The starting design was a nanobody (VHH) modelled against a copper-binding protein from Pseudomonadota, or possibly one domain of it. All structures and all statements about binding below came from computation, not experiment.

Target sequence: MHTVAKLALAAAILGTAPFSSHAASDETTPSASAQSDGQMSEGEIRKVDKEARKITIRHGELKNLEMPPMTMVFQVKEPEMVDKVKQGDKVSFLAEKIGGKFTVTQIQVKQ

Starting nanobody sequence: EVQLVESGGGVVQPGGSLRLSCVASRIPSRPLNMAWYRQTPGNQRDWLATINSEGITFYADSVKGRFTVSRDNAKNTVYLQMNSLRPEDTALYYCRDINPDYWGQGTLVTVSS

The predicted pose of the binder on its target:
């Protein structure tokens, strides 16, 4: 009757297999799952505290966090980020809320 | 579960002044970063001003020089002093605790002659 096509599935389980679909999307825009480069924000470094691994940024709107313009203290995801910036640097950065803390996950000094 | 209640809205003439208050209750032990927004019918909420937990203030260009945000931590209250009001300032005004994102219910300001 019908639909034994159910079987069609088979094979393979679907052999097909869920992952087949690739991962499929290897060329996926990573932004969808990993992070969103289109949500980078701009700011100016106001202070760097290397011992505490924190940076203070005067930033514009952070759309990914629905945060209005302000000056705020961020932790850094990688300790070496505090060594890449200095007071007065204009930066492009991504911040995320990790473990309840606002954390810089990407940062680049703008020339 | 912080709760925010705005008050101080009303009807004023152009050129007039109002002071809005936002009283916070059930305050968590975390620092509070507070902002004021306004909304007209059919539009998104517009950011107006922020005062962070250290008292540092930021303003949208449209209100800079006319609006002043301040806070009184002993009363858990944030204020928005609005001077030189114009008809285009007519809106529902909200205060917001930024992240984790709590909003008050709003207070209506009407500026008309």

Residues are numbered sequentially along each chain, not by an antibody scheme. The nanobody lay across a target loop, E66 to P69, and the strand that follows it. Its framework residue W47 rested on the target's P68 and P69, while N33 of CDR1 and T50 of CDR2 met the target's M70. Also in CDR2, N52 hydrogen-bonded to the backbone of target T71, and F58 covered target P69, M70 and T71.

From CDR3, R96 hydrogen-bonded to the backbone of target E66, I98 lay against target M67 and P68, and N99 touched target F102. The binder's D101 sat near the like charge of target E66.

## Mutant 1: A35G, F58Q, R96Y and I98R

Together, A35G, F58Q, R96Y and I98R were predicted to weaken binding relative to the starting design. The mutant had no reliable pose, so only the former contacts could guide interpretation. It replaced the binder's hydrophobic F58 and I98 with polar residues, removed the arginine that bonded to target E66, and trimmed A35 beside target P68. Any of these could have been responsible.

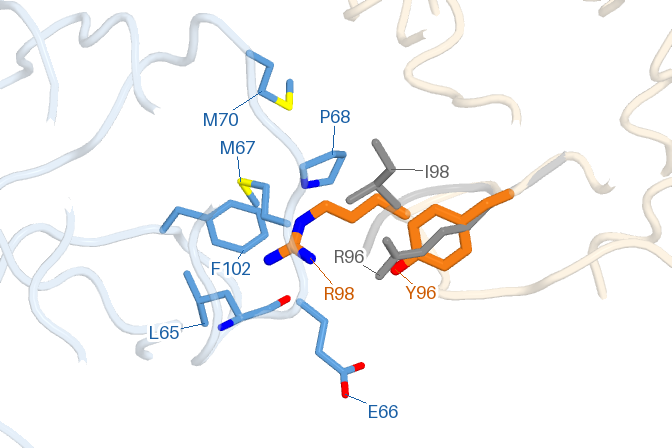
Binder mutations I98R and R96Y laid onto the earlier pose near target E66, M67, P68 and M70, with old side chains in gray, new ones in orange and target residues in blue. The close-ups each come from a single predicted structure, whose polar contacts are dashed; the text counts only contacts that most of the models share.

## Mutant 2: S29L

On its own, S29L in CDR1 was expected to reduce affinity. The serine had made no lasting contact with the target, and the leucine mutant could not be placed with confidence. The contacts did not explain this result.

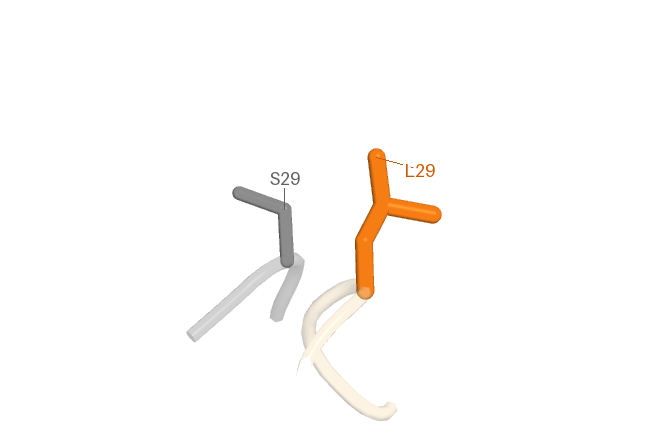
Binder mutation S29L laid onto the earlier pose, with no target residue close enough to draw.

## Mutant 3: I98K

Weaker binding was predicted for I98K in CDR3. The isoleucine had nestled against the target's M67 and P68, whereas the lysine mutant found no dependable pose. A charged amine probably suited this nonpolar patch poorly, even with the target's acidic E66 nearby.

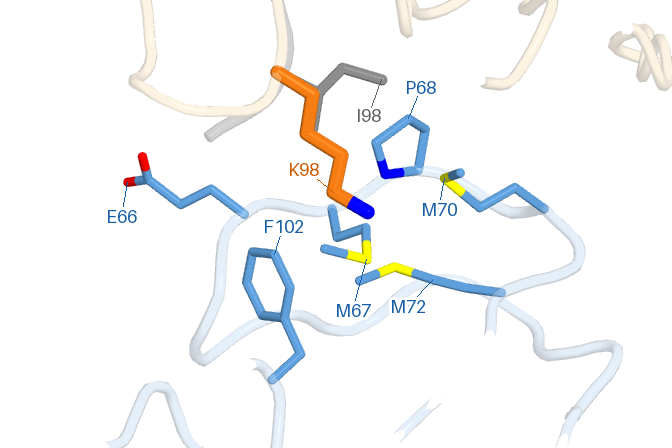
Binder mutation I98K laid onto the earlier pose among target E66, M67, P68, M70, M72 and F102.

## Mutant 4: F58I

The CDR2 mutation F58I was also expected to lower affinity. The phenylalanine ring had spanned target P69, M70 and T71, and with isoleucine the pose became uncertain. A shorter, branched side chain may have given up that coverage without offering another interaction in return.

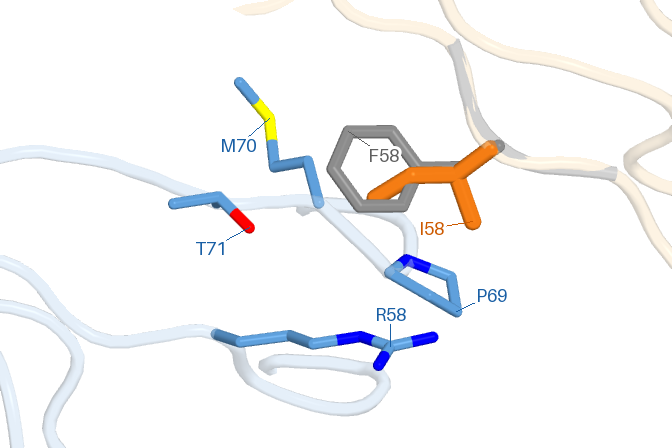
Binder mutation F58I laid onto the earlier pose beside target R58, P69, M70 and T71.

## Mutant 5: A35S

With A35S, the prediction was for weaker binding. The alanine had only grazed target P68, and the serine mutant gave no trustworthy pose. Its hydroxyl may have been unwelcome in a tight, nonpolar space, although so light a contact made that explanation tentative.

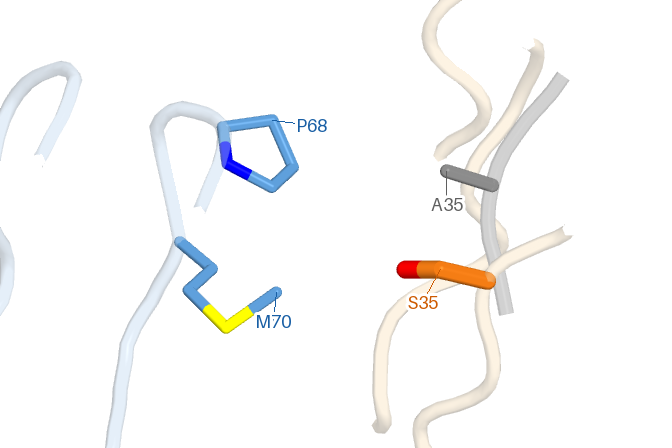
Binder mutation A35S near target P68 and M70.

## Mutant 6: D101L

D101L in CDR3 was predicted to weaken binding. Removing an acid near the target's E66 might have relieved repulsion, yet the mutant could not be positioned reliably. The contacts offered no explanation, though the aspartate may have helped to shape its own loop.

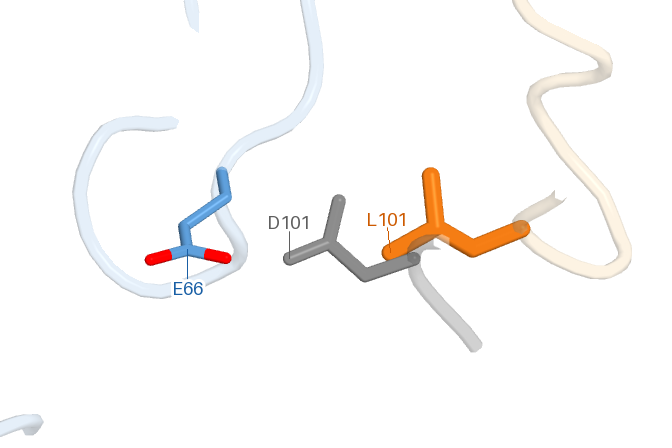
Binder mutation D101L next to target E66.

## Mutant 7: S29L, N52T, S53T and N99S

Reduced affinity was expected from the combination of S29L, N52T, S53T and N99S. No pose was well supported. The shorter residues at binder positions 52 and 99 may have failed to reach the target's T71 backbone and F102, respectively. However, S29L had already been unfavorable alone, so the loss could not be assigned to either.

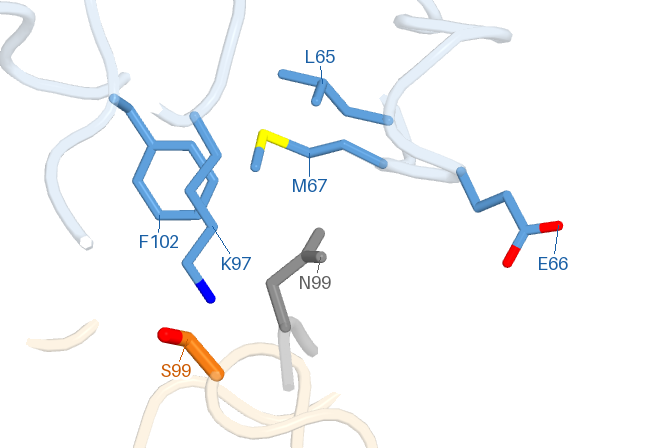
Binder mutation N99S laid onto the earlier pose near target L65, E66, M67, K97 and F102.

## Mutant 8: N33R, R96Y, I98R and D101E

A mutant carrying N33R, R96Y, I98R and D101E was predicted to bind more weakly, leaving the starting sequence as the best design so far. Its placement was uncertain. It put arginines where binder residues had met the target's nonpolar M70, M67 and P68, and it replaced the hydrogen-bonding R96. The charge at binder position 98 echoed I98K, but no individual effect was isolated.

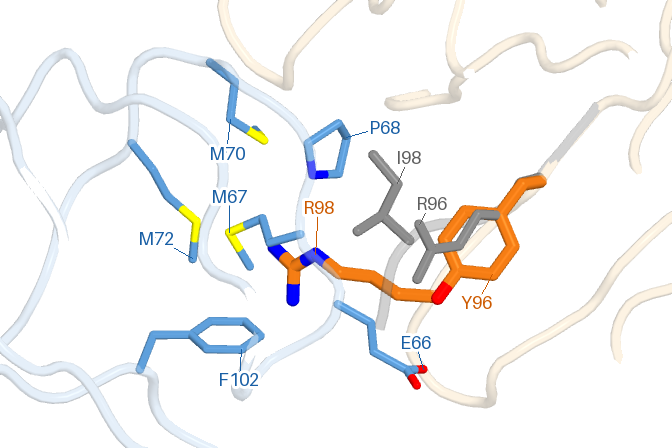
Binder mutations I98R and R96Y laid onto the earlier pose near target E66, M67, P68, M70, M72 and F102.

## Mutant 9: S53T, I56D, T57W and F58D

The CDR2 mutations S53T, I56D, T57W and F58D were together expected to enhance affinity greatly. The binder's D58 gave up the phenylalanine's packing and formed a salt bridge with the target's R58. Binder positions 56 and 57 had previously made no stable contact, but D56 now brushed target T71 and W57 brushed target R58. The binder's T53 stayed clear of the target, and its I98 lost contact with target M67.

The salt bridge was the most plausible source of the gain, since aspartate offered a complementary charge that isoleucine and glutamine had lacked. F58D was not tested alone, however. All four mutations were carried forward in what became the best design so far.

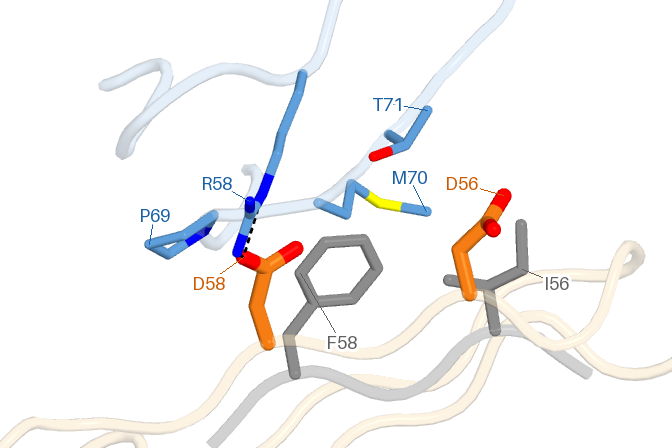
Binder mutations F58D and I56D beside target R58, P69, M70 and T71.

## Mutant 10: P31L

Adding P31L in CDR1 was predicted to strengthen binding further, and it was retained. Neither proline nor leucine made a persistent contact with the target. Replacing the rigid proline may have let the loop settle differently, but the contacts did not reveal a cause.

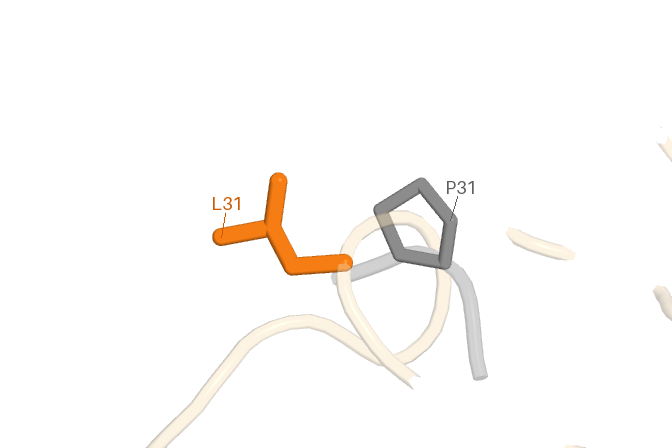
Binder mutation P31L, with no target residue near enough to be shown.

## Mutant 11: N52Q

N52Q was expected to reduce affinity sharply compared with the best design so far. The glutamine kept the hydrogen bond to the target's T71 backbone and added packing against target M70, but the pose shifted. The binder's Y37 gained packing and a backbone hydrogen bond with target E66, and its R45 formed a salt bridge with the same residue.

In exchange, binder T50 lost its contact with target M70 and the hydrogen bond it had by then made to the target's P69 backbone. The salt bridge from binder D58 to target R58 also broke. The longer side chain apparently displaced CDR2 from interactions worth more than those gained.

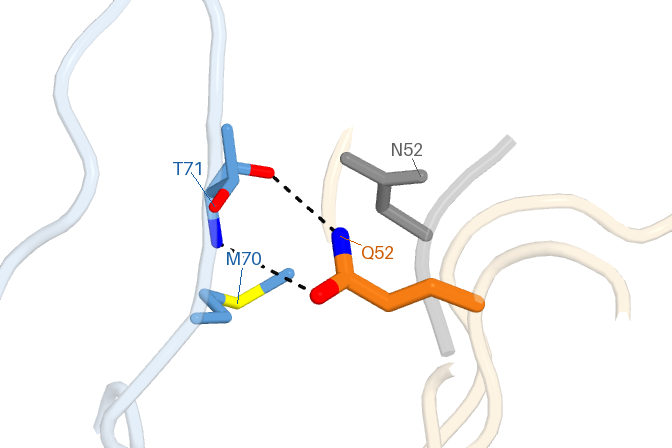
Binder mutation N52Q beside target M70 and T71.

## Mutant 12: P100R

Stronger binding was predicted for P100R in CDR3, which joined the best design so far. Like the proline, the arginine had no stable contact with the target. The pose shifted, however, so that binder D58 rested against target P69 and binder N99 gained a backbone hydrogen bond with target K97. The benefit therefore seemed indirect, perhaps arising from a less constrained CDR3.

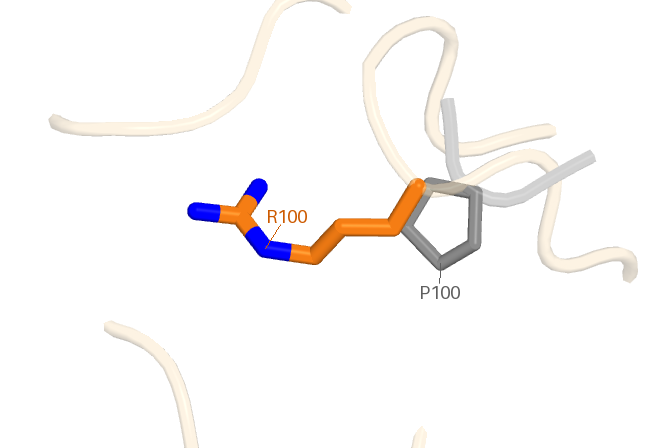
Binder mutation P100R, with no target residue within drawing distance.

## Mutant 13: N99W

The neighboring mutation N99W was expected to reduce affinity. Tryptophan kept the contact with target F102 and reached target M72, and in the shifted pose binder D56 settled against target T71. The backbone hydrogen bond with target K97 disappeared, though. The extra nonpolar packing apparently did not repay the loss of that bond and the movement needed to fit the large ring.

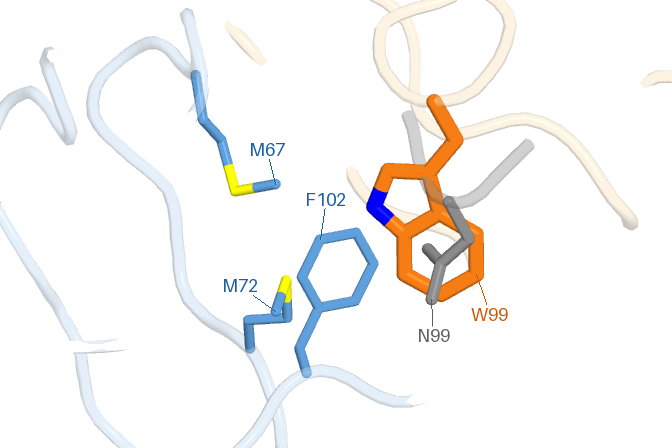
Binder mutation N99W among target M67, M72 and F102.

## Mutant 14: W57T, D58A, I98P and N99S

A large loss of affinity was predicted when W57T, D58A, I98P and N99S were combined. The nanobody adopted a different pose, in which its T57 and A58 no longer engaged the target, forfeiting the salt bridge to target R58 and the contact with target P69. Binder P98 still lay against target P68 and M70, as the isoleucine had, while binder S99 exchanged target K97 and F102 for M72. The result was consistent with an important salt bridge, but the CDR3 changes could also have contributed.

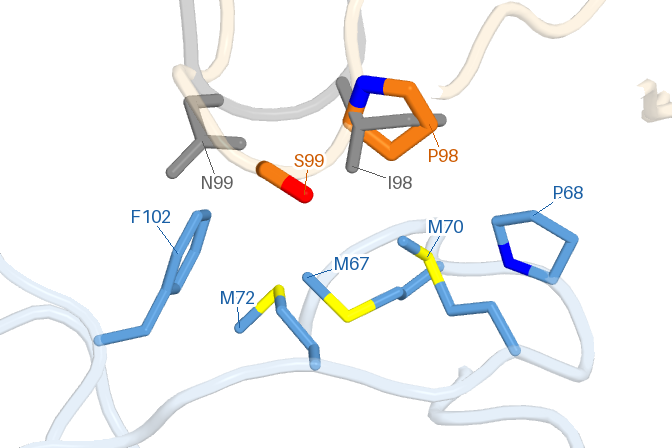
Binder mutations I98P and N99S near target M67, P68, M70, M72 and F102.

## Mutant 15: A35K

A35K was predicted to weaken binding severely, and it yielded no credible pose. A long, charged lysine probably could not fit where alanine had just reached target P68. Together with A35S, this suggested that the position favored a small, nonpolar residue.

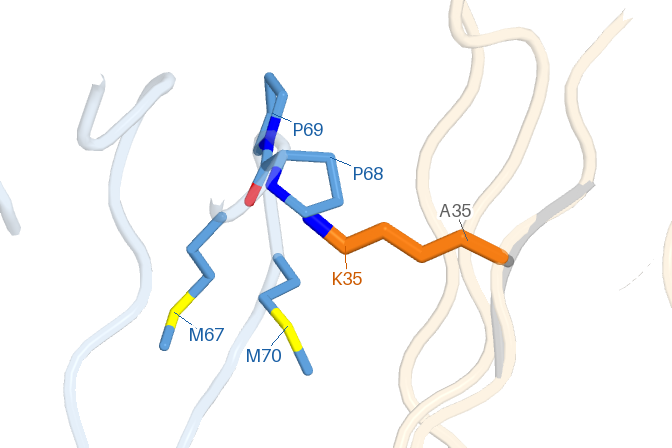
Binder mutation A35K laid onto the earlier pose near target M67, P68, P69 and M70.

## Mutant 16: R96Q

For R96Q, affinity was expected to fall steeply. The arginine had hydrogen-bonded to the backbone of target E66, and without it the pose was unresolved. Glutamine can also donate hydrogen bonds, so the arginine's reach or its positive charge near that acidic residue probably mattered.

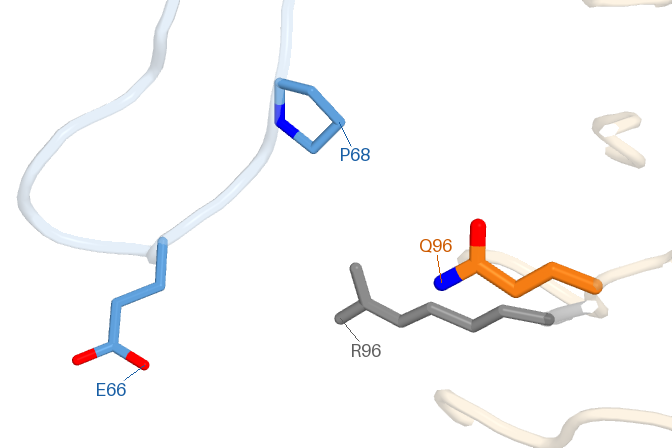
Binder mutation R96Q near target E66 and P68.

## The best design and the target's preferences

Mutant 12 was the best design overall, carrying P31L, S53T, I56D, T57W, F58D and P100R. Its interface was modelled with confidence, and it was predicted to bind far more strongly than the starting design.

Final nanobody sequence: EVQLVESGGGVVQPGGSLRLSCVASRIPSRLLNMAWYRQTPGNQRDWLATINTEGDWDYADSVKGRFTVSRDNAKNTVYLQMNSLRPEDTALYYCRDINRDYWGQGTLVTVSS

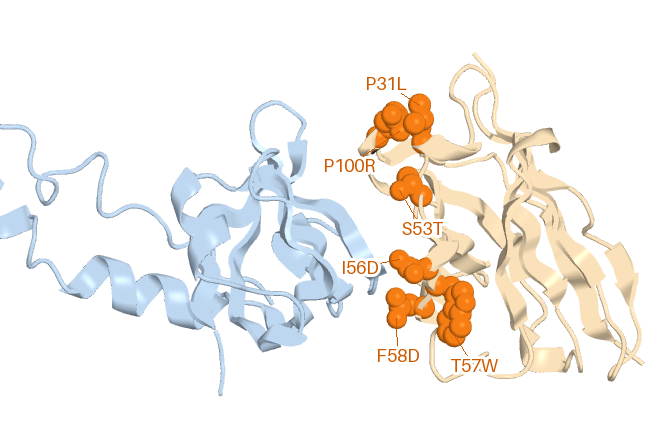
The whole final complex, with the target in pale blue, the binder in pale orange and side chains that differ from the start as orange spheres.

The predictions favored a largely nonpolar center over the target's P68, P69 and M70, covered by the binder's W47 and I98 together with N33 and T50, with a small alanine at binder position 35. Around it, they favored polar side chains of the appropriate length. Binder R96 bonded to the target's E66 backbone, N52 to its T71 backbone and T50 to its P69 backbone, while the compact N99 met target K97 and F102. An aspartate at binder position 58, facing target R58, was the likeliest key to the largest gain. Replacing the binder's prolines at 31 and 100 with leucine and arginine also helped, without direct contact.

The predictions disfavored a positive charge at binder position 98, polar or long residues at 35, glutamine in place of N52 or R96, and tryptophan at 99. They also disfavored leucine at binder positions 29 and 101, despite the apparent charge conflict of D101. Additional contacts were not expected to improve affinity when they came at the cost of the salt bridge to target R58 or the existing backbone hydrogen bonds.